The target is ZPR_1565, a bacterial protein of the UPF0310 family, or possibly one domain of it. The site is mostly loops, with some helix and strand, and mixes aromatic and charged side chains. The binder is an 88-residue minibinder. Nothing here rests on experiment: the structures and binding outcomes are all predictions.

Target: MKERGVQYWIIVASKDHVENGVGQGIAQACHGKVTPLKRMKKGDLVIYYSSKQTFGKPEKCQEFTALGKVSDDEIYQQQVSEDFCPSRRNIEFLQCKDTSILPLIDDLQFIQNKKRWGYPFRFGMLEINKHDFDLISSQMLQ

Starting binder: QYGIYDNASLDEILRLARERAAGYREAALRGGDDAFDFEEMSELRSAAIRQVRREKRRGEDVEAASRRLRATFEEAMSQIRDVDRELQ

Modelled complex:
């Protein structure tokens, strides 16, 4: 019986939300829904992509803005307000630098339509292969 | 920093959702990652749900509001899917 290998994930969030999550060592995806988080396992690797600088504002970011490892298999809810209790996971974030997607677009295999290169990000979370992960993370870890 | 729509009425939230979906075709034709702000649409939906919950906690009958909420976001997503199908 073969064990599941490490999988590689991109989570989409505005840069300000990424910074808040990094400061707390947590991930949430798709406005705190549990289903995307259940796809991950301890030891998986995660990259955040940020299209915008600030949630709800138009200023572009277009960068990969965080890199981390899923540190355990716990998924938990945490009440933020009366009406918001998102699901979260613990992430060990690595020091990295923000890295523009623009020079990488042509080499990223998960981007099949280079004219509409943002399309894979519209669903908030996607799995990528090791080639694409290494391409992005090598730039982020310089 | 979710909650940027918490001071908006349900009607305003639903109008914004319809406007964002109506603008999707032009955004998709521009290309890049301008096509759709998935995070904002998700927050509009969450904010609408929070408004309906507040109305219910006040003892109001929310069946019509809940139906409008569901219909609005179902139509918005249907419009987006239709554009994507057309542009493939």
């Amino acid at each position: 019986m073969k064990e599941r290998g490490v999988q590689y994930w991109i989570i989409v969030a505005s840069k300000d939300h990424v910074e808040n999550g990094v400061g707390q060592g947590i991930a949430q995806a798709c406005h705190g829904k549990v289903t995307p988080l259940k796809r991950m396992k301890k030891g998986d690797l995660v990259i955040y992509y940020s299209s915008k600088q600030t949630f709800g504002k138009p200023e572009k970011c277009q960068e990969f803005t965080a890199l981390g490892k899923v540190s355990d298999d716990e998924i938990y809810q945490q009440q933020v307000s009366e009406d918001f209790c998102p699901s979260r996971r613990n992430i060990e974030f690595l020091q990295c630098k923000d890295t523009s997607i623009l020079p990488l677009i042509d080499d990223l295999q998960f981007i099949q339509n280079k004219k509409r290169w943002g399309y894979p990000f519209r669903f908030g979370m996607l799995e990528i292969n090791k080639h694409d992960f290494d391409l992005i993370s090598s730039q982020m870890l310089q | 920093q979710y909650g940027i729509y918490d001071n908006a009425s349900l009607d305003e939230i639903l109008r914004l959702a319809r406007e964002r979906a109506a603008g999707y075709r032009e955004a998709a034709l521009r290309g890049g990652d301008d096509a759709f702000d998935f995070e904002e649409m998700s927050e509009l939906r969450s904010a609408a749900i929070r408004q309906v919950r507040r109305e219910k906690r006040r003892g109001e009958d929310v069946e019509a509001a809940s139906r409008r909420l569901r219909a609005t976001f179902e139509e918005a997503m249907s419009q987006i899917r239709d554009v994507d199908r057309e542009l493939q």

Every swap is in the binder, and the partners named for binder residues belong to the target.

The first variant combines Asp37 to Leu with Phe38 to Ile, and predicted binding is a loss relative to the start. Asp37, in the loop before helix 2, has a salt bridge to the target's Lys52 that leucine cannot make. On helix 2, Ile38 keeps Arg122 but loses Phe123, plausibly for lack of the ring's reach.

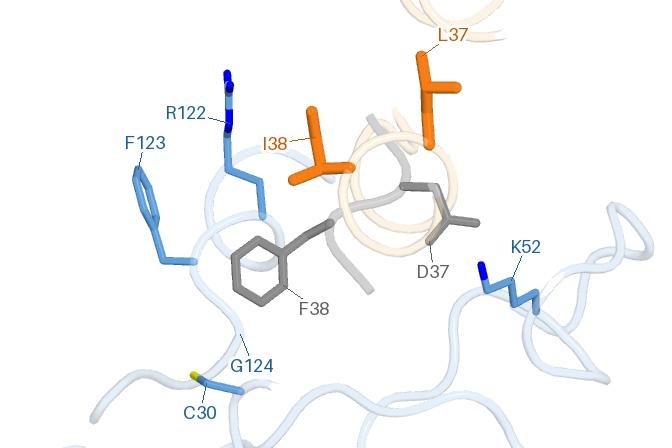
Phe38 to Ile and Asp37 to Leu near target Lys52, Arg122 and Phe123, with old side chains gray, new ones orange and target residues blue. Throughout, dashed lines are the polar contacts of just the one model drawn; the text goes by what most predictions agree on, which may be fewer bonds.

Glu39 to Arg with Arg57 to Lys, both in helix 2, makes predicted binding weaker. Glu39 hydrogen-bonds to the target's His17 and Ser14 backbone and rests against Phe55. Arginine gives those up, holding only His31. Lys57 keeps the positive charge yet drops the salt bridges to Glu82 and Asp83.

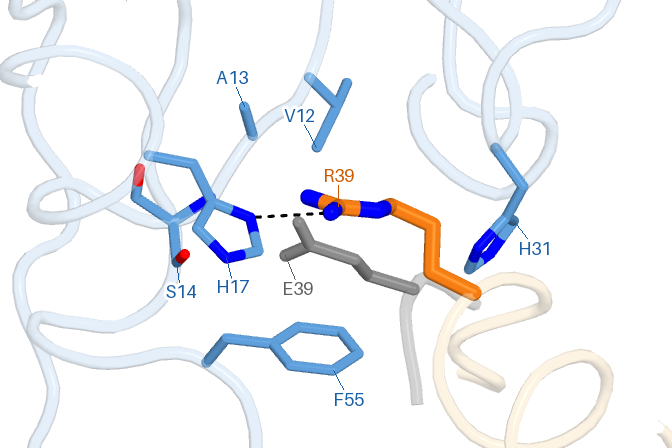
Glu39 to Arg near target Ser14, His17, His31 and Phe55.

Pair Glu39 to Arg with Asp84 to Glu, and modelled binding is greatly diminished. The binder no longer settles into a reliable position. Asp84, on helix 3, normally bridges the target's Arg116 and Arg122. Since the previous variant shares Arg39, lengthening this acid looks more costly than the swap at 57.

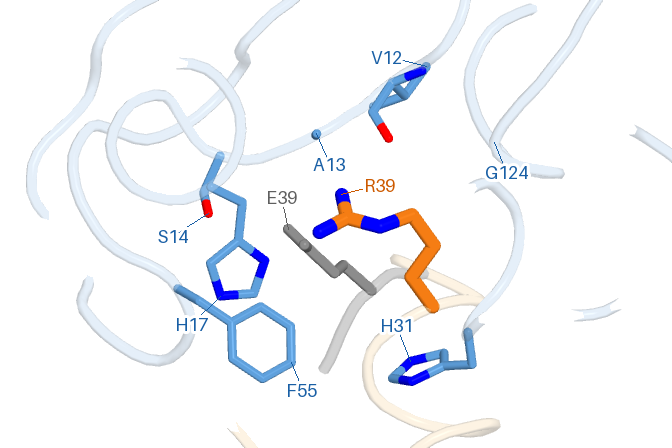
Glu39 to Arg near target Ser14, His17, His31 and Phe55.

When Asp34 to Phe and Arg57 to Ile are applied, predicted binding stays about the same. Loop residue 34 trades a salt bridge with the target's Lys60 for ring contact with Arg116, Gly118 and Tyr119, while Ile57 lets go of Glu82 and Asp83. Either gains offset losses, or these bridges contribute little.

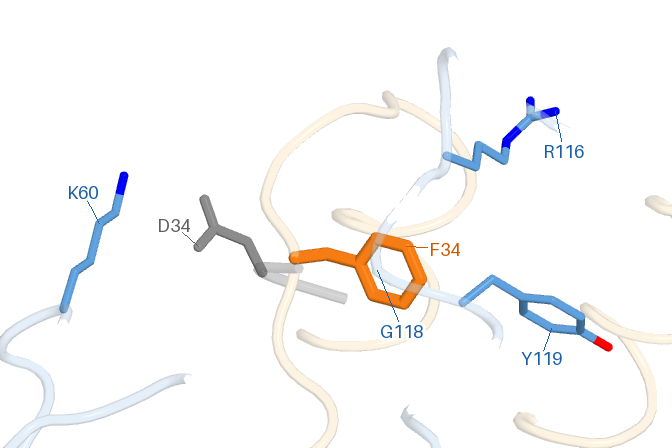
Asp34 to Phe among target Lys60, Arg116, Gly118 and Tyr119.

The variant with Ser42 to Tyr and Arg53 to Trp shows poorer predicted binding. Both enlarge helix 2 without finding new partners. Tyr42 meets the target's His31 as serine did, Trp53 loses a marginal contact with Asp83, and the binder's Glu39 loses its bond to His17.

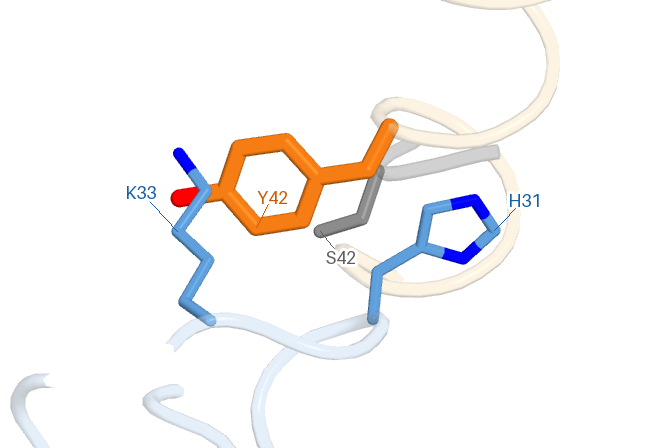
Ser42 to Tyr beside target His31 and Lys33.

Here's my read on Glu43 to Asn with Arg50 to Lys, again in helix 2: a plain loss in predicted affinity. Asn43 still lies against the target's His31 and Phe55, but the backbone hydrogen bond to His31 goes. Lys50 stays beside Asp83. Farther off, the binder's Asp33 loses its bonds to Tyr49 and Ser51, so the cost may be spread out.

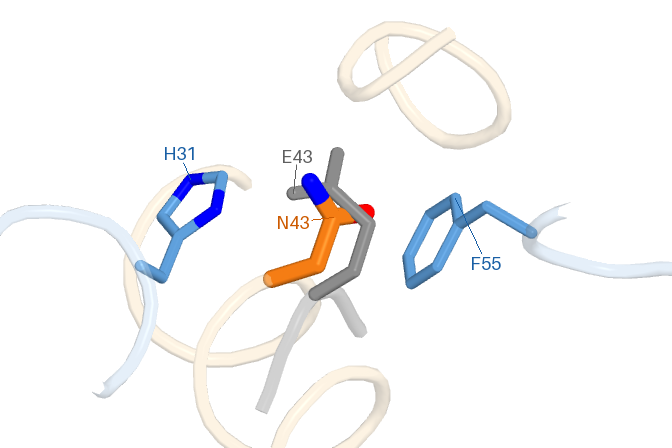
Glu43 to Asn beside target His31 and Phe55.

For Glu40 to Asn with Asp84 to Ser, the computed result is a loss against the best design so far, still the starting sequence. Position 40, on helix 2, only grazes the target's Phe55 either way. Ser84 hydrogen-bonds to Tyr119 but gives up the bridges to Arg116 and Arg122, and a neutral hydroxyl is probably a poor substitute between arginines.

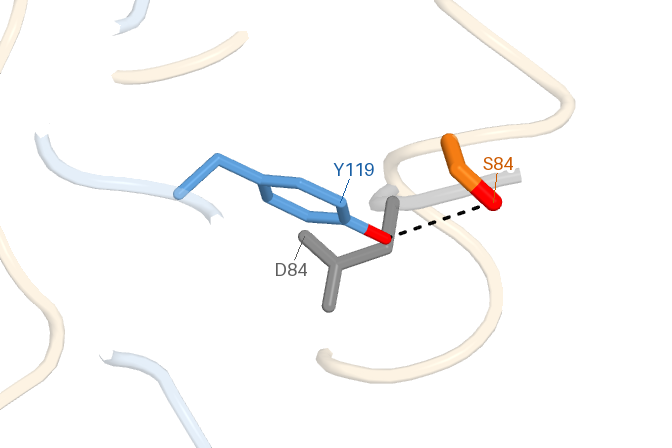
Asp84 to Ser beside target Tyr119, with the old binder laid onto the new pose.

Glu43 to Asp with Arg53 to His makes modelled binding weaker. Asp43 hydrogen-bonds to the target's His31 but no longer reaches Phe55, His53 has no lasting partner, and the binder shifts. Glutamate's length may matter as well as its charge.

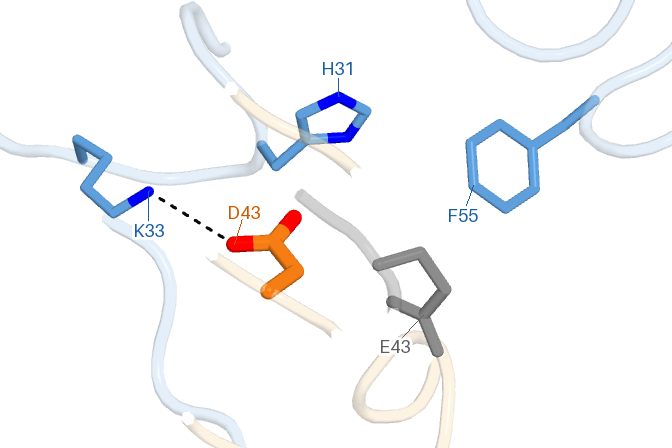
Glu43 to Asp near target His31, Lys33 and Phe55.

With Gln1 to Tyr and Arg57 to Glu, predicted binding is roughly preserved. The N-terminal residue goes from brushing the target to a backbone hydrogen bond with His17, which needs no particular side chain. Reversing the charge at 57 removes its bridges to Glu82 and Asp83, further suggesting they are dispensable.

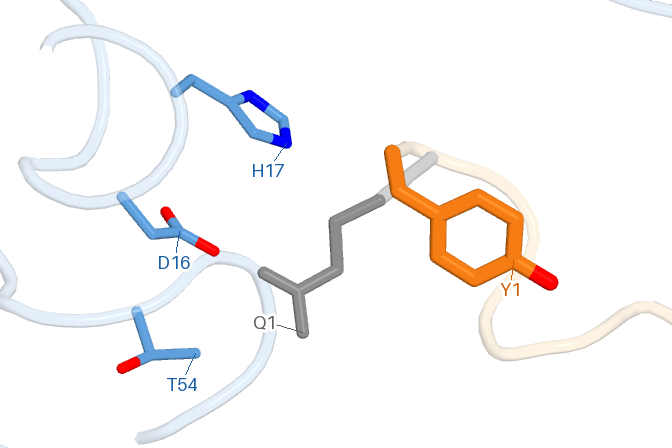
Gln1 to Tyr near target Asp16, His17 and Thr54.

When Asp33 to Met and Asp34 to Tyr are applied, binding is expected to weaken. No dependable placement emerges. Asp33 normally hydrogen-bonds to the target's Tyr49, Ser51 and Gln62, a network methionine cannot reproduce. A ring at 34 was tolerated earlier, so I suspect position 33, though neither swap is isolated.

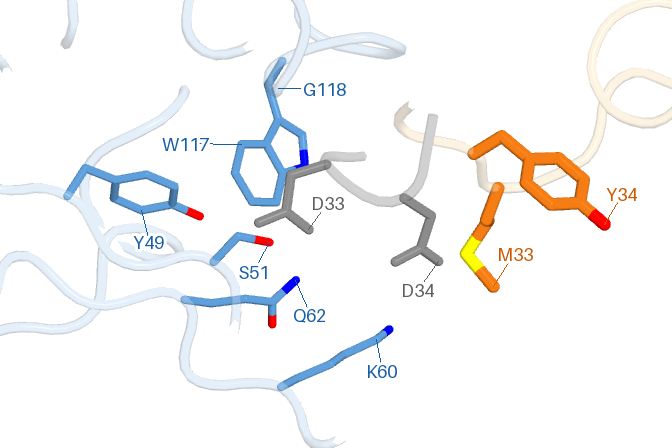
Asp33 to Met and Asp34 to Tyr near target Tyr49, Ser51, Lys60 and Gln62, with the variant laid onto the earlier pose.

The variant with Ser42 to Asn and Met77 to Asp shows essentially unchanged predicted binding. Asn42 keeps the contact with the target's His31, and position 77, on helix 3, has no regular partner before or after. The binder's Glu39 again loses its His17 bond, so that loss alone is unlikely to explain the Tyr42 variant.

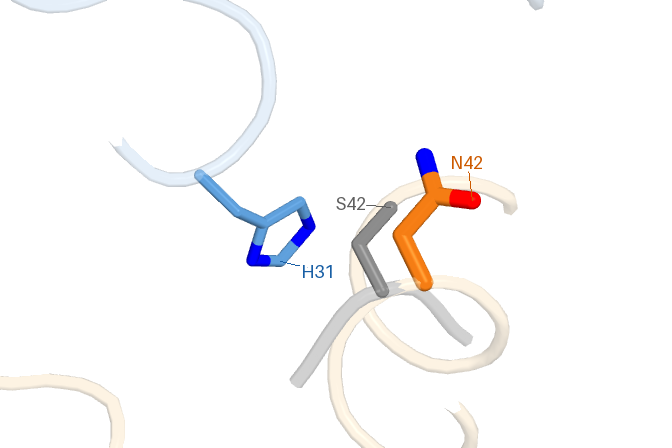
Ser42 to Asn beside target His31.

My read on Glu39 to Gln with Glu43 to Arg is a large loss in predicted affinity. The binder's position becomes uncertain. Both acids face the target's His31 and Phe55, and replacing them makes this face of helix 2 more positive, which may suit a lysine- and arginine-rich site badly.

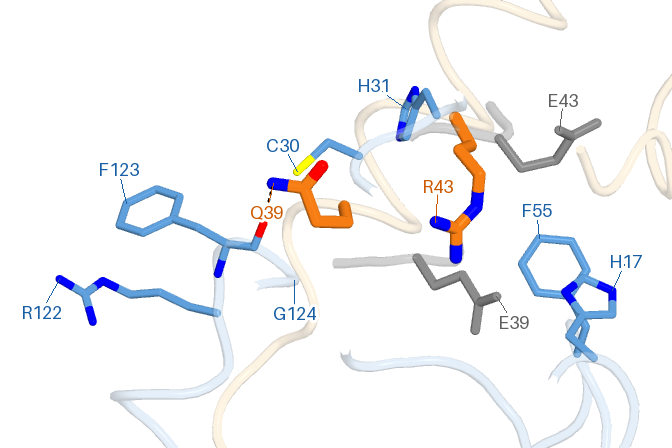
Glu39 to Gln and Glu43 to Arg near target His17, His31 and Phe55.

For Ala35 to Pro with Ile80 to Val, the computed result is a large gain, and both swaps carry forward into the best design so far. Their own contacts don't explain it: position 35 has no stable partner, and 80, on helix 3, just skims the target's Arg122 either way. Nearby, the binder's Gly32 adds a backbone bond to Trp117 and Asp34 settles against Gly118 and Arg122, although Glu39 loses its bonds to Ser14 and His17. Proline restricts the backbone and may preshape this loop, but valine could also contribute.

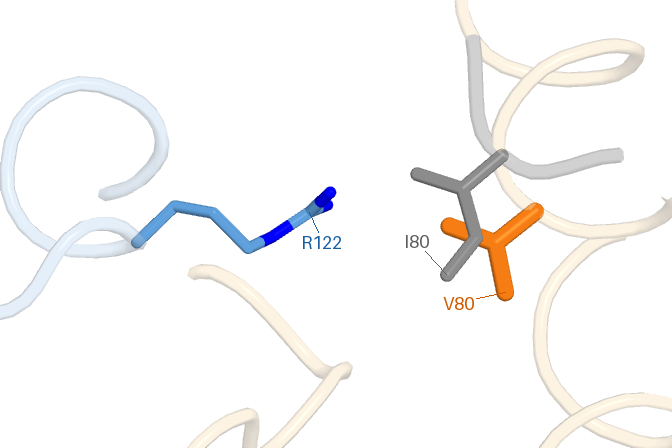
Ile80 to Val beside target Arg122.

Asp33 to Phe with Glu39 to Asn makes predicted binding much weaker. Phe33 lies against the target's Lys115 and Trp117 and bonds through its backbone to Gly118, but the Tyr49, Ser51 and Gln62 network is gone. Asn39 leaves Phe55 for Cys30 and His31, and the binder shifts. As with methionine, a nonpolar residue at 33 seems to leave polar partners unsatisfied.

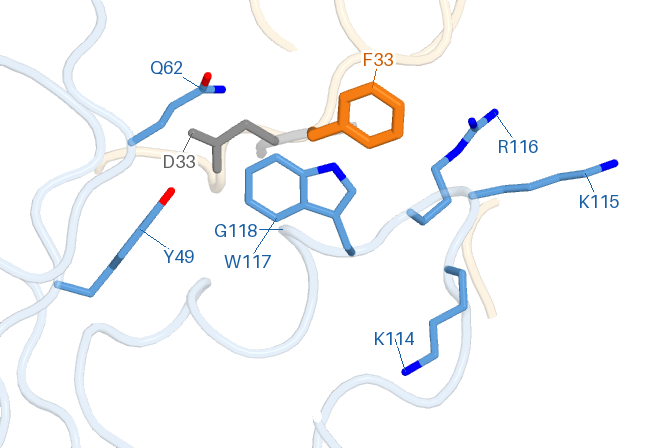
Asp33 to Phe among target Tyr49, Gln62, Lys115, Trp117 and Gly118.

With Ile4 to Tyr and Gly32 to Asp, modelled binding is diminished. Tyr4, in the N-terminal loop, keeps the target's Phe55 and adds Gly56. Asp32 gains a salt bridge to Lys60 but forfeits the backbone bonds to Lys115, Trp117 and Gly118, and the binder moves. That close backbone pairing probably depends on glycine's size or flexibility.

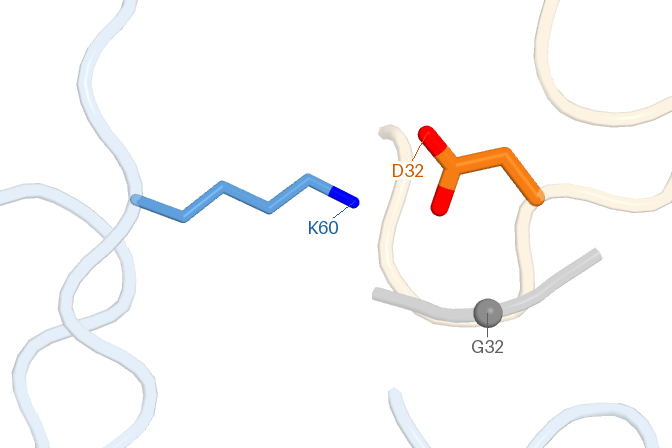
Gly32 to Asp beside target Lys60, with the old binder laid onto the new pose.

When Tyr2 to Phe and Asp84 to Glu are applied, binding is expected to weaken sharply. Phe2 keeps the target's His17, His31, Phe55 and Phe84, and Glu84 keeps Arg116 and Arg122. The binder's Phe36 comes off Arg122, but the contacts hardly explain so large a drop. Glu84 does appear in an earlier heavy loss, which makes it the likelier suspect.

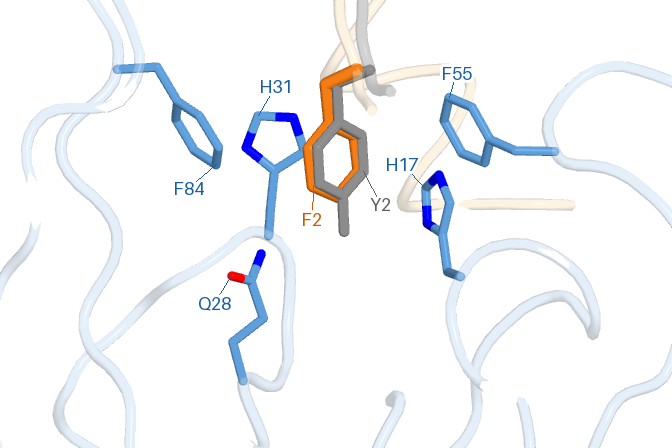
Tyr2 to Phe among target His17, Gln28, His31, Phe55 and Phe84.

The variant with Gly3 to Leu and Arg81 to Asp shows better predicted binding, and both swaps join the best design so far. Glycine made no lasting contact, whereas Leu3 lies against the target's Asp83 and Phe84, plausibly burying nonpolar surface. Position 81, on helix 3, has no steady partner, though added negative charge might help at a distance. The binder's Phe38 also regains Phe123 and Arg54 regains Asp83, while Asp6 ends up near that same acid.

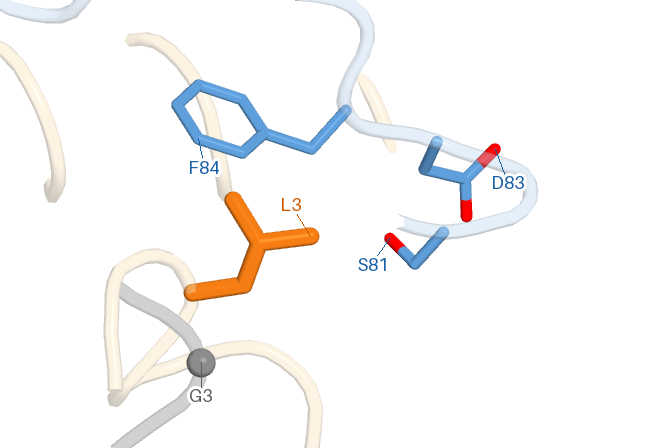
Gly3 to Leu beside target Ser81, Asp83 and Phe84.

My read on Glu40 to Leu with Leu87 to Tyr is a large drop in predicted affinity. No trustworthy pose remains. Glu40 only skirted the target's Phe55 and Gly56, while Leu87, at the end of helix 3, sat against Arg116. Lost charge or crowding by tyrosine could be responsible.

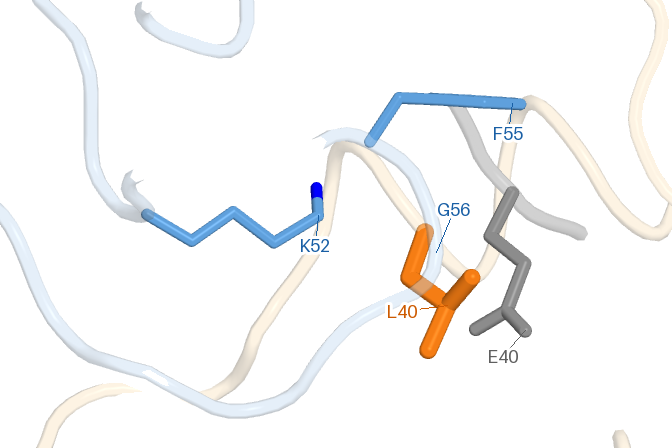
Glu40 to Leu near target Lys52, Phe55 and Gly56.

For Tyr2 to Arg with Glu39 to Gly, the computed result is a loss against the best design so far. By now Tyr2 nestles against the target's His17, Gln28 and Phe84 and hydrogen-bonds to Asn20, whereas arginine only brushes Asn20. Gly39 gives up Phe55 and may loosen helix 2, and the binder shifts.

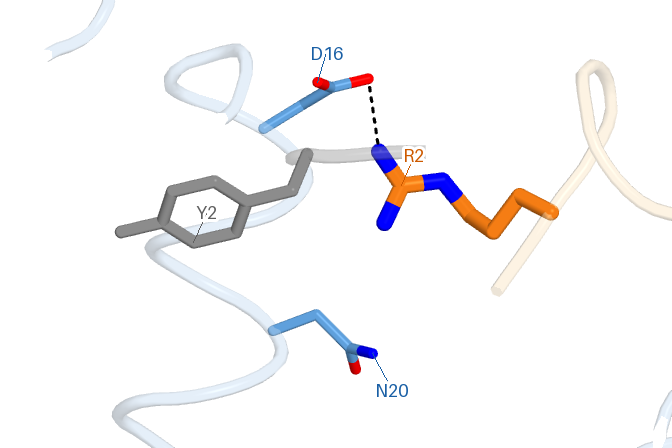
Tyr2 to Arg near target Asp16 and Asn20, with the old binder laid onto the new pose.

The overall best design carries Gly3 to Leu, Ala35 to Pro, Ile80 to Val and Arg81 to Asp. It is predicted to bind far better than the start, with a confidently modelled interface.

Final binder: QYLIYDNASLDEILRLARERAAGYREAALRGGDDPFDFEEMSELRSAAIRQVRREKRRGEDVEAASRRLRATFEEAMSQVDDVDRELQ

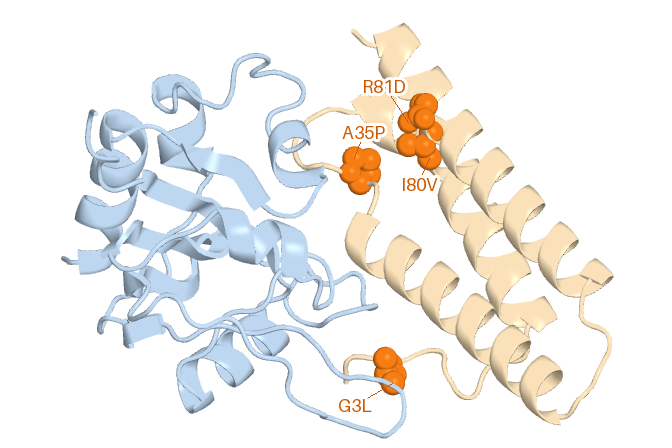
The final complex, with the target pale blue, the binder pale orange and side chains that differ from the start as orange spheres.

Since the swaps come in pairs, preferences at single positions are inferences. The predictions favor a binder loop with Gly32 pairing against the target's backbone from Lys115 to Gly118, Asp33 bonding to Tyr49, Ser51 and Gln62, and Pro35, retained along with Val80. The target's basic residues are best met with acids, Asp37 for Lys52 and the short Asp84 for Arg116 and Arg122, supported by the binder's Tyr24 and Leu87.

The target's aromatic patches favor the binder's Tyr2 and Leu3 at Phe84, Phe38 at Phe123, and the long acids Glu39 and Glu43 around Phe55 and His31. Binder positions 1, 34, 57 and 77 look more forgiving. The predictions argue against a side chain at 32, nonpolar residues at 33, positive charge at 39 or 43, and glutamate at 84, even though it keeps the charge.